Researcher: The surface in question is a patch of strand, helices and loops, mixing charged and nonpolar side chains, on a YbaK/aminoacyl-tRNA synthetase-associated domain-containing protein from Actinomycetota.

The target sequence is: MATEDLTRALDEAGAAYELLTHAHTESALAEAQALGLSADDVAKTLIVKIAEGYLRAVVLASCRLDERKVRDVTGGSKKDIHLAAEDDLRRDYPDFELGAVPPVGGSRRDAVIVDSRVNARESVVLEAGSHDQSVRIATADLVRAAGAEVADICRED

The starting design, a 65-residue minibinder, is: MSLRERFKGKTAVEVLQIAKEEKLYKHADEVIKIMMEIYKENGIAYSDEAEKILAQADRFFEDNQ

In silico complex, binder last:
């Protein structure tokens, strides 16, 4: 059900993907471990509240989102842009398990920003709407399917 | 005593609370690194909790730079 919302969106975009099933995980790092992958091979989708709705920020599991860079890319203000709260996610993303919202799919049509480090990879694995399923997808196909902007939105080390 | 020694044994939330109470504005990078180390030691680095609390720290230090 949750994963079908993602795969339907990918199918409609003509994007190829590999569906992966794994043990229940609560983070992108745990997902990488369950699949025997590096944290640099796994992306996570963070939901950012903006002035009028949300955007989906896709970054590597090894990275932290930089809200300041998101403000710069979107032109938004500090008070309007922040990581979505759990109550917001429960209310507005009911199609997906908390912490497993994918970059595309479901009942909302959000803007998507893919971090440049994700885009530099040939392919990535990402959450598929539930804590026990992921997809592997070529990053070019992800960007196209999401209609995504590519930008630097991660904190520097 | 270094901040690292001072924060030994504390949770990341406690470290942030102390940084706020004592207005450690000039130590943002060190406070953030210590919080990250605590999450790494507890095996929950980059978890939803760690992302949320670290973002609060970033906003606190940005507001007071």
């Amino acid at each position: 059900m949750a994963t079908e919302d993602l795969t339907r969106a990918l199918d409609e975009a003509g994007a190829a993907y590999e569906l992966l099933t794994h043990a229940h995980t609560e983070s992108a790092l745990a997902e990488a471990q369950a699949l025997g992958l590096s944290a640099d091979d796994v992306a996570k989708t963070l939901i950012v509240k903006i002035a009028e709705g949300y955007l989906r920020a896709v970054v590597l599991a090894s990275c932290r989102l930089d809200e300041r860079k998101v403000r710069d890319v979107t032109g938004g203000s500090k008070k309007d842009i922040h990581l979505a709260a759990e109550d917001d996610l429960r209310r507005d993303y009911p199609d997906f398990e908390l912490g497993a919202v994918p970059p595309v799919g479901g009942s909302r049509r959000d803007a998507v920003i893919v971090d440049s480090r994700v885009n530099a990879r040939e392919s990535v694995v990402l959450e598929a709407g539930s804590h026990d399923q992921s997809v592997r997808i070529a990053t070019a196909d992800l960007v196209r399917a999401a209609g995504a902007e590519v930008a630097d939105i991660c904190r520097e080390d | 005593m270094s901040l690292r020694e001072r924060f030994k044994g504390k949770t990341a939330v406690e470290v942030l609370q102390i940084a706020k109470e004592e207005k450690l504005y000039k130590h943002a990078d060190e406070v953030i690194k210590i919080m990250m180390e605590i999450y790494k030691e507890n095996g929950i680095a980059y978890s939803d909790e760690a992302e949320k609390i670290l973002a609060q720290a970033d906003r606190f230090f940005e507001d007071n730079q």

Modeller: All the structures and outcomes here are computed predictions, and none has been checked by experiment. Each candidate makes one replacement in the running best and is compared with it.

Researcher: What does p.Asp63Ala do, near the end of the binder's fourth helix?

Modeller: It is predicted to be harmful. It removes a negative charge, but neither the starting design nor this candidate has a reliable placement on the target, so contacts cannot explain the result.

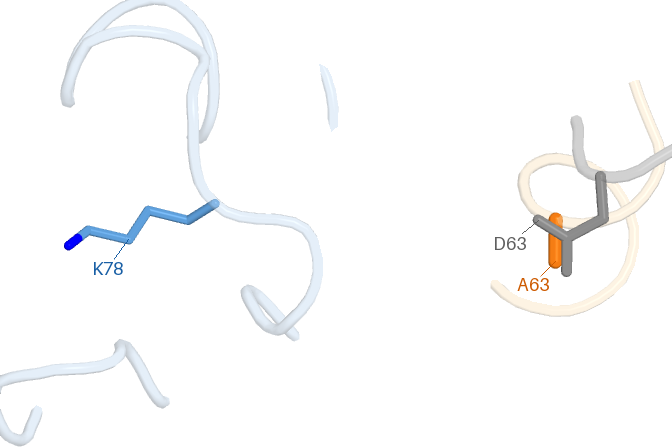
The p.Asp63Ala replacement, with the old side chain in gray, the new one in orange and target Lys78 in blue. Only one of the repeated predictions is pictured each time, with dashes for its possible hydrogen bonds; the text goes by what most predictions agree on, which may be fewer bonds.

Researcher: And reversing the neighbouring charge, with p.Glu62Lys?

Modeller: Predicted affinity falls. An acid becomes a long, basic side chain, but with the binding position uncertain for both, no particular interaction can be blamed.

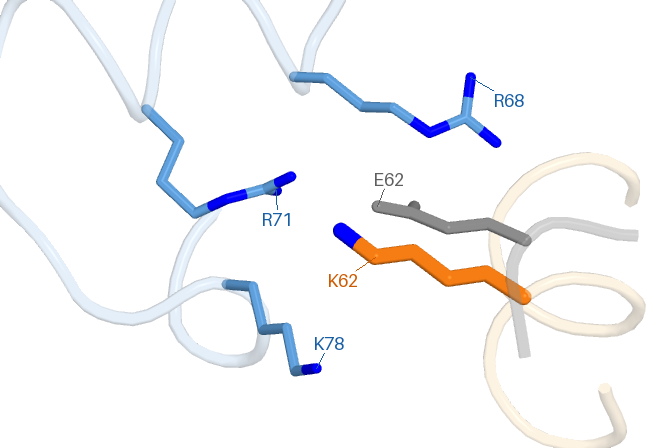
The p.Glu62Lys replacement with target Arg68, Arg71 and Lys78.

Researcher: What about p.Arg59Met, a turn back along that helix?

Modeller: It comes out behind in the prediction. Methionine keeps a flexible chain and drops the positive charge. Again there is no dependable interface to interpret, and the starting design stays the running best.

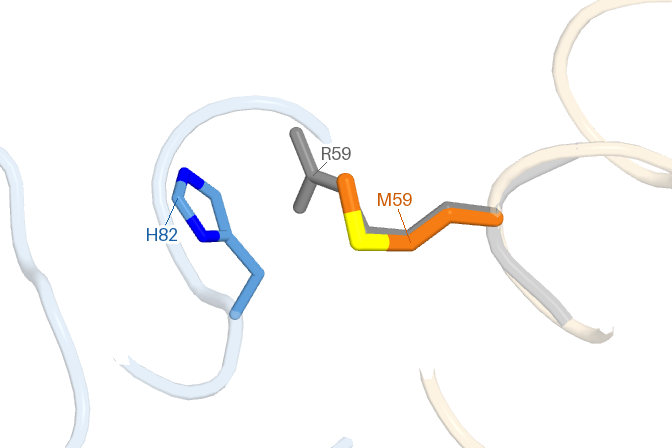
The p.Arg59Met replacement with target His82, the old binder laid onto the new pose.

Researcher: How does p.Glu51Tyr fare, earlier in the same helix?

Modeller: It is predicted to weaken binding. With an aromatic ring in place of the acid, the binder's position is still unresolved, and so is the reason for the decline.

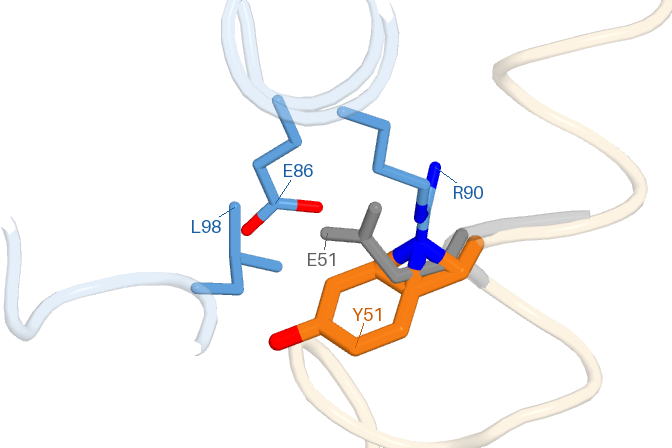
The p.Glu51Tyr replacement with target Glu86, Arg90 and Leu98, the old binder superimposed on the new pose.

Researcher: And p.Glu51Asp at that position?

Modeller: Predicted affinity rises sharply, and this becomes the running best. The binder now has a well-defined placement, in which its Asp51 forms a salt bridge with Lys44 on a target strand. Glutamate carries the same charge and is just one methylene longer, so the likely difference is geometric: the shorter side chain may put its carboxylate at the lysine while letting the helix sit properly.

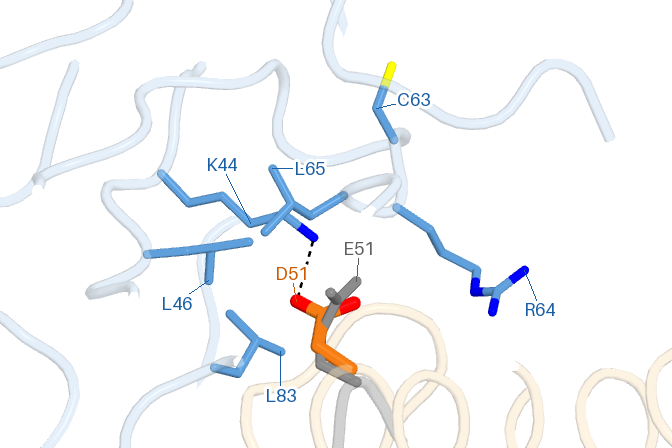
The p.Glu51Asp replacement among target residues including Lys44, Leu46 and Arg64.

Researcher: What happens with p.Leu54Ala, a turn further along?

Modeller: The modelled interaction gets much weaker. Binder Leu54 rests against target Arg64 and also hydrogen-bonds to it through its own backbone. With alanine, the placement becomes unreliable. Alanine has the same backbone groups, which suggests that the leucine's nonpolar bulk is what is missed. Leu54 stays.

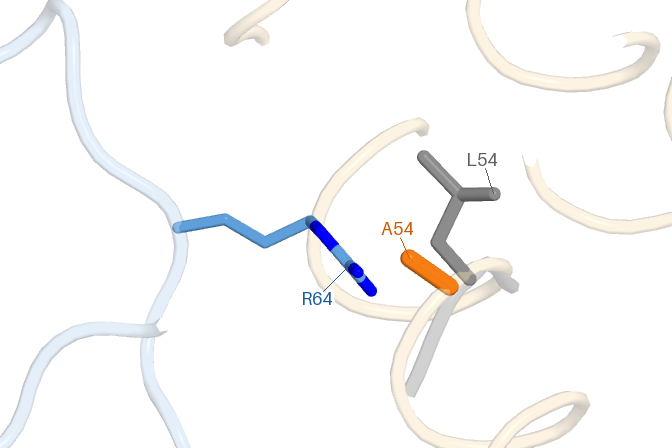
The p.Leu54Ala replacement with target Arg64.

Researcher: How about p.Glu62Ser, now that the binder carries Asp51?

Modeller: That is predicted to be harmful. Binder Glu62 lies against target Arg68 and Lys78 and forms salt bridges with Arg71 and Lys78. Serine offers only a hydrogen bond to Arg68. Elsewhere, binder Ala55 loses its contact with target Leu83, and binder Arg59 its hydrogen bonds to the backbone of target Lys78 and Ile81. A long acid seems to suit this basic patch better than a short, neutral side chain.

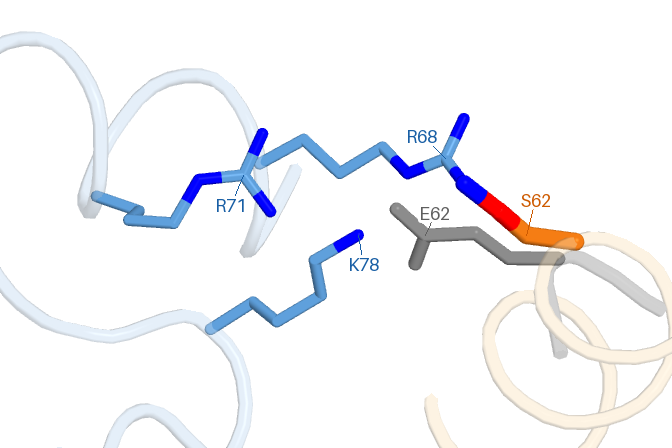
The p.Glu62Ser replacement with target Arg68, Arg71 and Lys78.

Researcher: What does p.Asp58Gln do, in the middle of the helix?

Modeller: Predicted affinity falls steeply. Binder Asp58 forms salt bridges with target Arg64 and Arg155, and presses against the latter. With glutamine, no trustworthy arrangement of the complex remains. The amide is neutral and cannot form those ion pairs, although its extra length could also contribute.

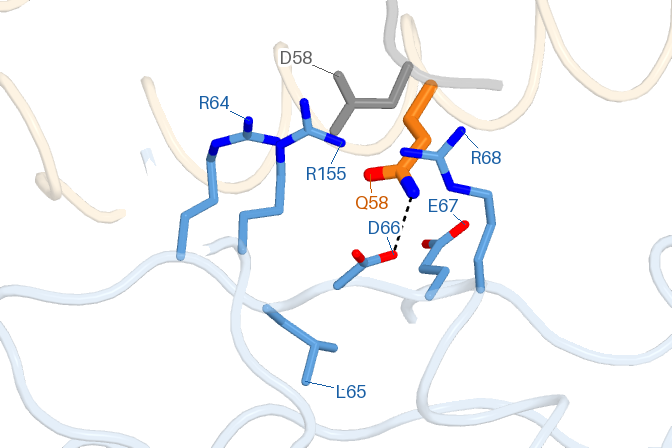
The p.Asp58Gln replacement among target residues including Arg64, Arg68 and Arg155.

Researcher: And p.Tyr46Trp, in the binder loop leading into that helix?

Modeller: It comes out far behind in the prediction. Tyrosine lies along target Ser62, Cys63 and Arg64. Tryptophan instead touches Leu29, Ala61 and Ser62 and hydrogen-bonds to the Ser62 backbone, while binder Ala55 loses its contact with target Leu83. The larger ring may be hard to accommodate, despite its new contacts. The running best still carries only p.Glu51Asp.

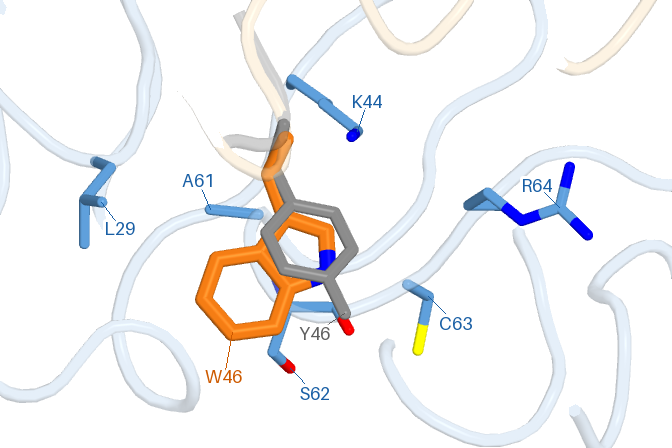
The p.Tyr46Trp replacement among target residues including Leu29, Ala61, Ser62 and Arg64.

Researcher: What about p.Asp48Tyr, at the start of the fourth helix?

Modeller: It is predicted to strengthen binding and is carried forward. Aspartate only grazes target Gly99. Tyrosine nestles against target Leu46, Leu89 and Gly99 and hydrogen-bonds to the backbone of Ile47 and Ala84. Contact with target Leu83 also passes from binder Ala55 to binder Lys52. The site plausibly suits both parts of tyrosine, with leucines to meet the ring and backbone groups to satisfy the hydroxyl.

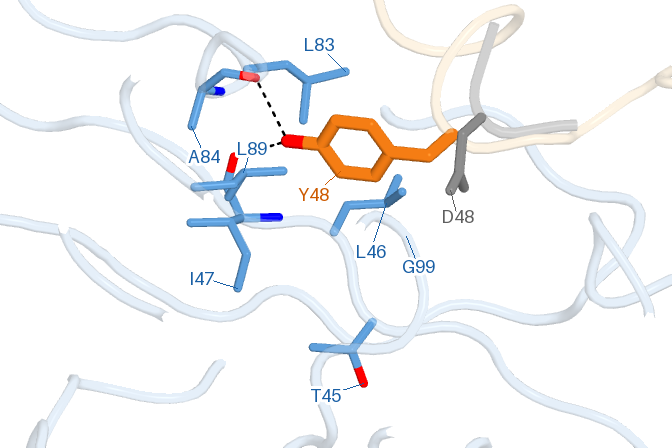
The p.Asp48Tyr replacement among target residues including Leu46, Ile47, Ala84, Leu89 and Gly99.

Researcher: With that tyrosine in place, how does p.Asp51Asn fare?

Modeller: It is predicted to be very harmful. Aspartate pairs with target Lys44, whereas the asparagine candidate cannot be placed with any assurance. The two side chains are nearly the same size, which points to charge. Taken with the glutamate and tyrosine results, this position appears to need both a short reach and a negative charge, so Asp51 stays.

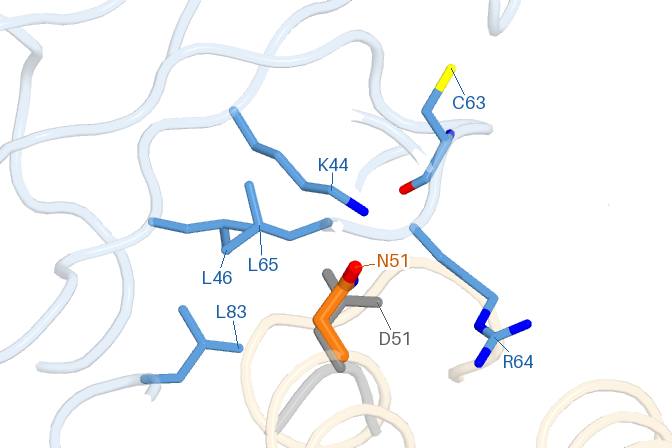
The p.Asp51Asn replacement among target residues including Lys44, Leu46 and Arg64.

Researcher: Back in the loop, what does p.Tyr46Ser do?

Modeller: The modelled interaction gets stronger, making this the running best. Tyrosine lies along target Ser62, Cys63 and Arg64, with its backbone hydrogen-bonded to Lys44. Serine touches target Leu29, hydrogen-bonds to Lys44 and the Ala61 backbone, and makes a backbone-to-backbone hydrogen bond with Ala28.

Nearby, binder Ala45 and Ser47 gain contacts with target Ser27, and binder Asp51 with target Leu46. Further off, binder Glu62 gives up its salt bridge to target Arg71 and its packing against Lys78. A small polar residue probably lets the loop settle closer to the target, which would also fit the result with bulky tryptophan.

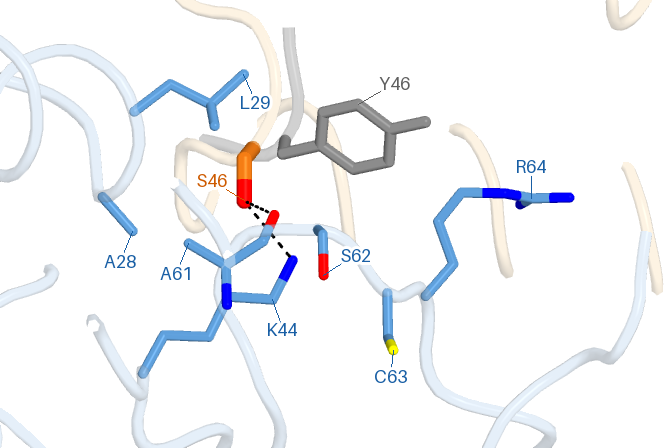
The p.Tyr46Ser replacement among target residues including Ala28, Leu29, Lys44 and Ala61.

Researcher: And p.Ala45Gly beside it?

Modeller: It is predicted to be harmless, with no clear gain, so alanine stays. Both residues hydrogen-bond to target Ser27 through their backbone, an interaction that does not need alanine's methyl group.

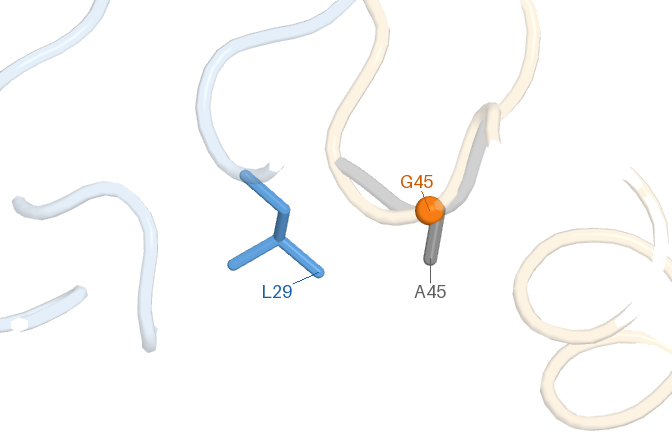
The p.Ala45Gly replacement with target Leu29.

Researcher: What about p.Asp63Glu, at the far end of the fourth helix?

Modeller: Predicted affinity is essentially unchanged, and the running best keeps aspartate. Neither acid makes a lasting contact with the target, so the added length apparently has little to act on.

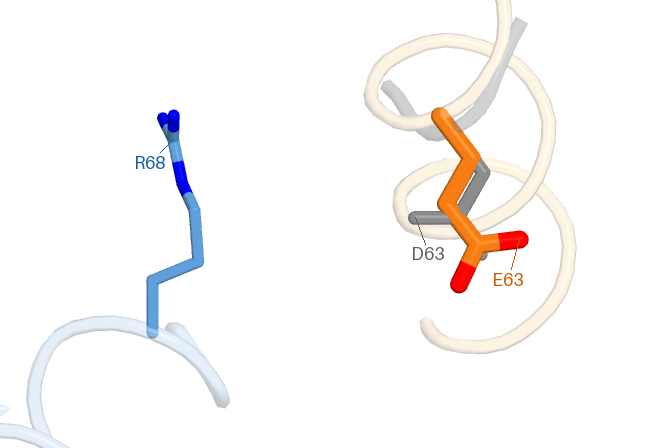
The p.Asp63Glu replacement with target Arg68.

Researcher: How does p.Asp58Arg compare with the running best?

Modeller: It is predicted to weaken binding greatly. Aspartate bridges target Arg64 and Arg155, and with arginine the binder no longer has a settled position. A large positive side chain there would probably repel and crowd both. Since glutamine also fares badly, losing the short acid may be enough to explain it.

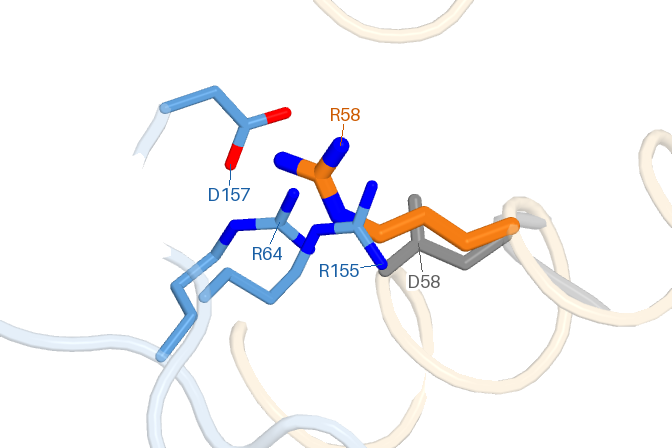
The p.Asp58Arg replacement with target Arg64, Arg155 and Asp157, the candidate laid onto the earlier design's pose.

Researcher: And p.Ile32Thr, in the binder's third helix?

Modeller: It comes out about level in the prediction and is not carried forward. Isoleucine just brushes target Arg64, and the smaller, more polar threonine has no consistent target contact. This position seems peripheral to the interface.

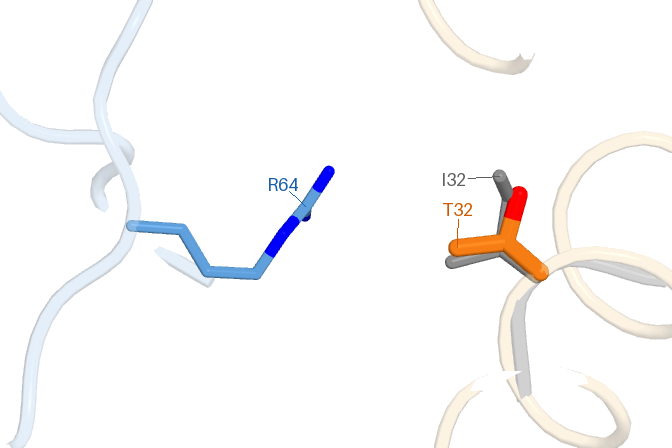
The p.Ile32Thr replacement with target Arg64.

Researcher: Which candidate ranks best overall?

Modeller: The one combining p.Tyr46Ser, p.Asp48Tyr and p.Glu51Asp. It comes out far ahead of the starting design in the prediction, with a confidently modelled interface.

Its sequence is: MSLRERFKGKTAVEVLQIAKEEKLYKHADEVIKIMMEIYKENGIASSYEADKILAQADRFFEDNQ

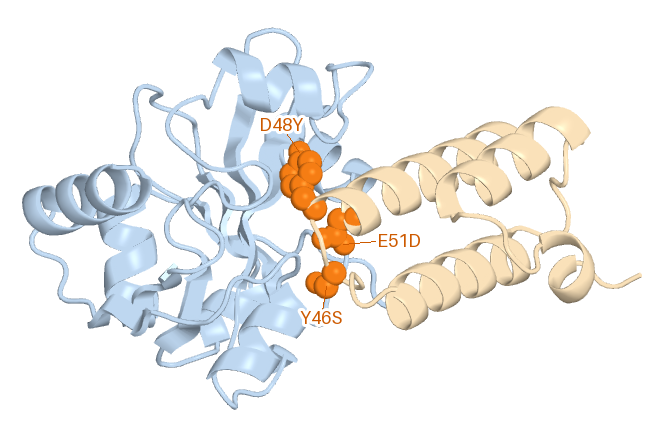
The whole final complex, with the target in pale blue, the binder in pale orange and side chains that differ from the start as orange spheres.

Researcher: So what does this target want from a binder?

Modeller: The predictions favor an interface carried by the fourth helix and the loop before it, with acids facing the target's basic residues. Binder Asp51 pairs with target Lys44, binder Asp58 with target Arg64 and Arg155, and binder Glu62, in the final complex, with target Arg68 and Arg155. Binder Arg59 adds a salt bridge to target Asp80.

Alongside those charges, they favor leucine at binder position 54 against target Arg64, tyrosine at binder position 48 for both nonpolar packing and hydrogen bonds to the target backbone, and a small polar serine at binder position 46. Binder positions 32 and 45 tolerate the replacements tried, and position 63 accepts either acid.

In the binder, the predictions argue against lengthening or neutralizing Asp51, giving up the acids at 58 and 62, trimming Leu54 to alanine, or putting a bulky ring at 46.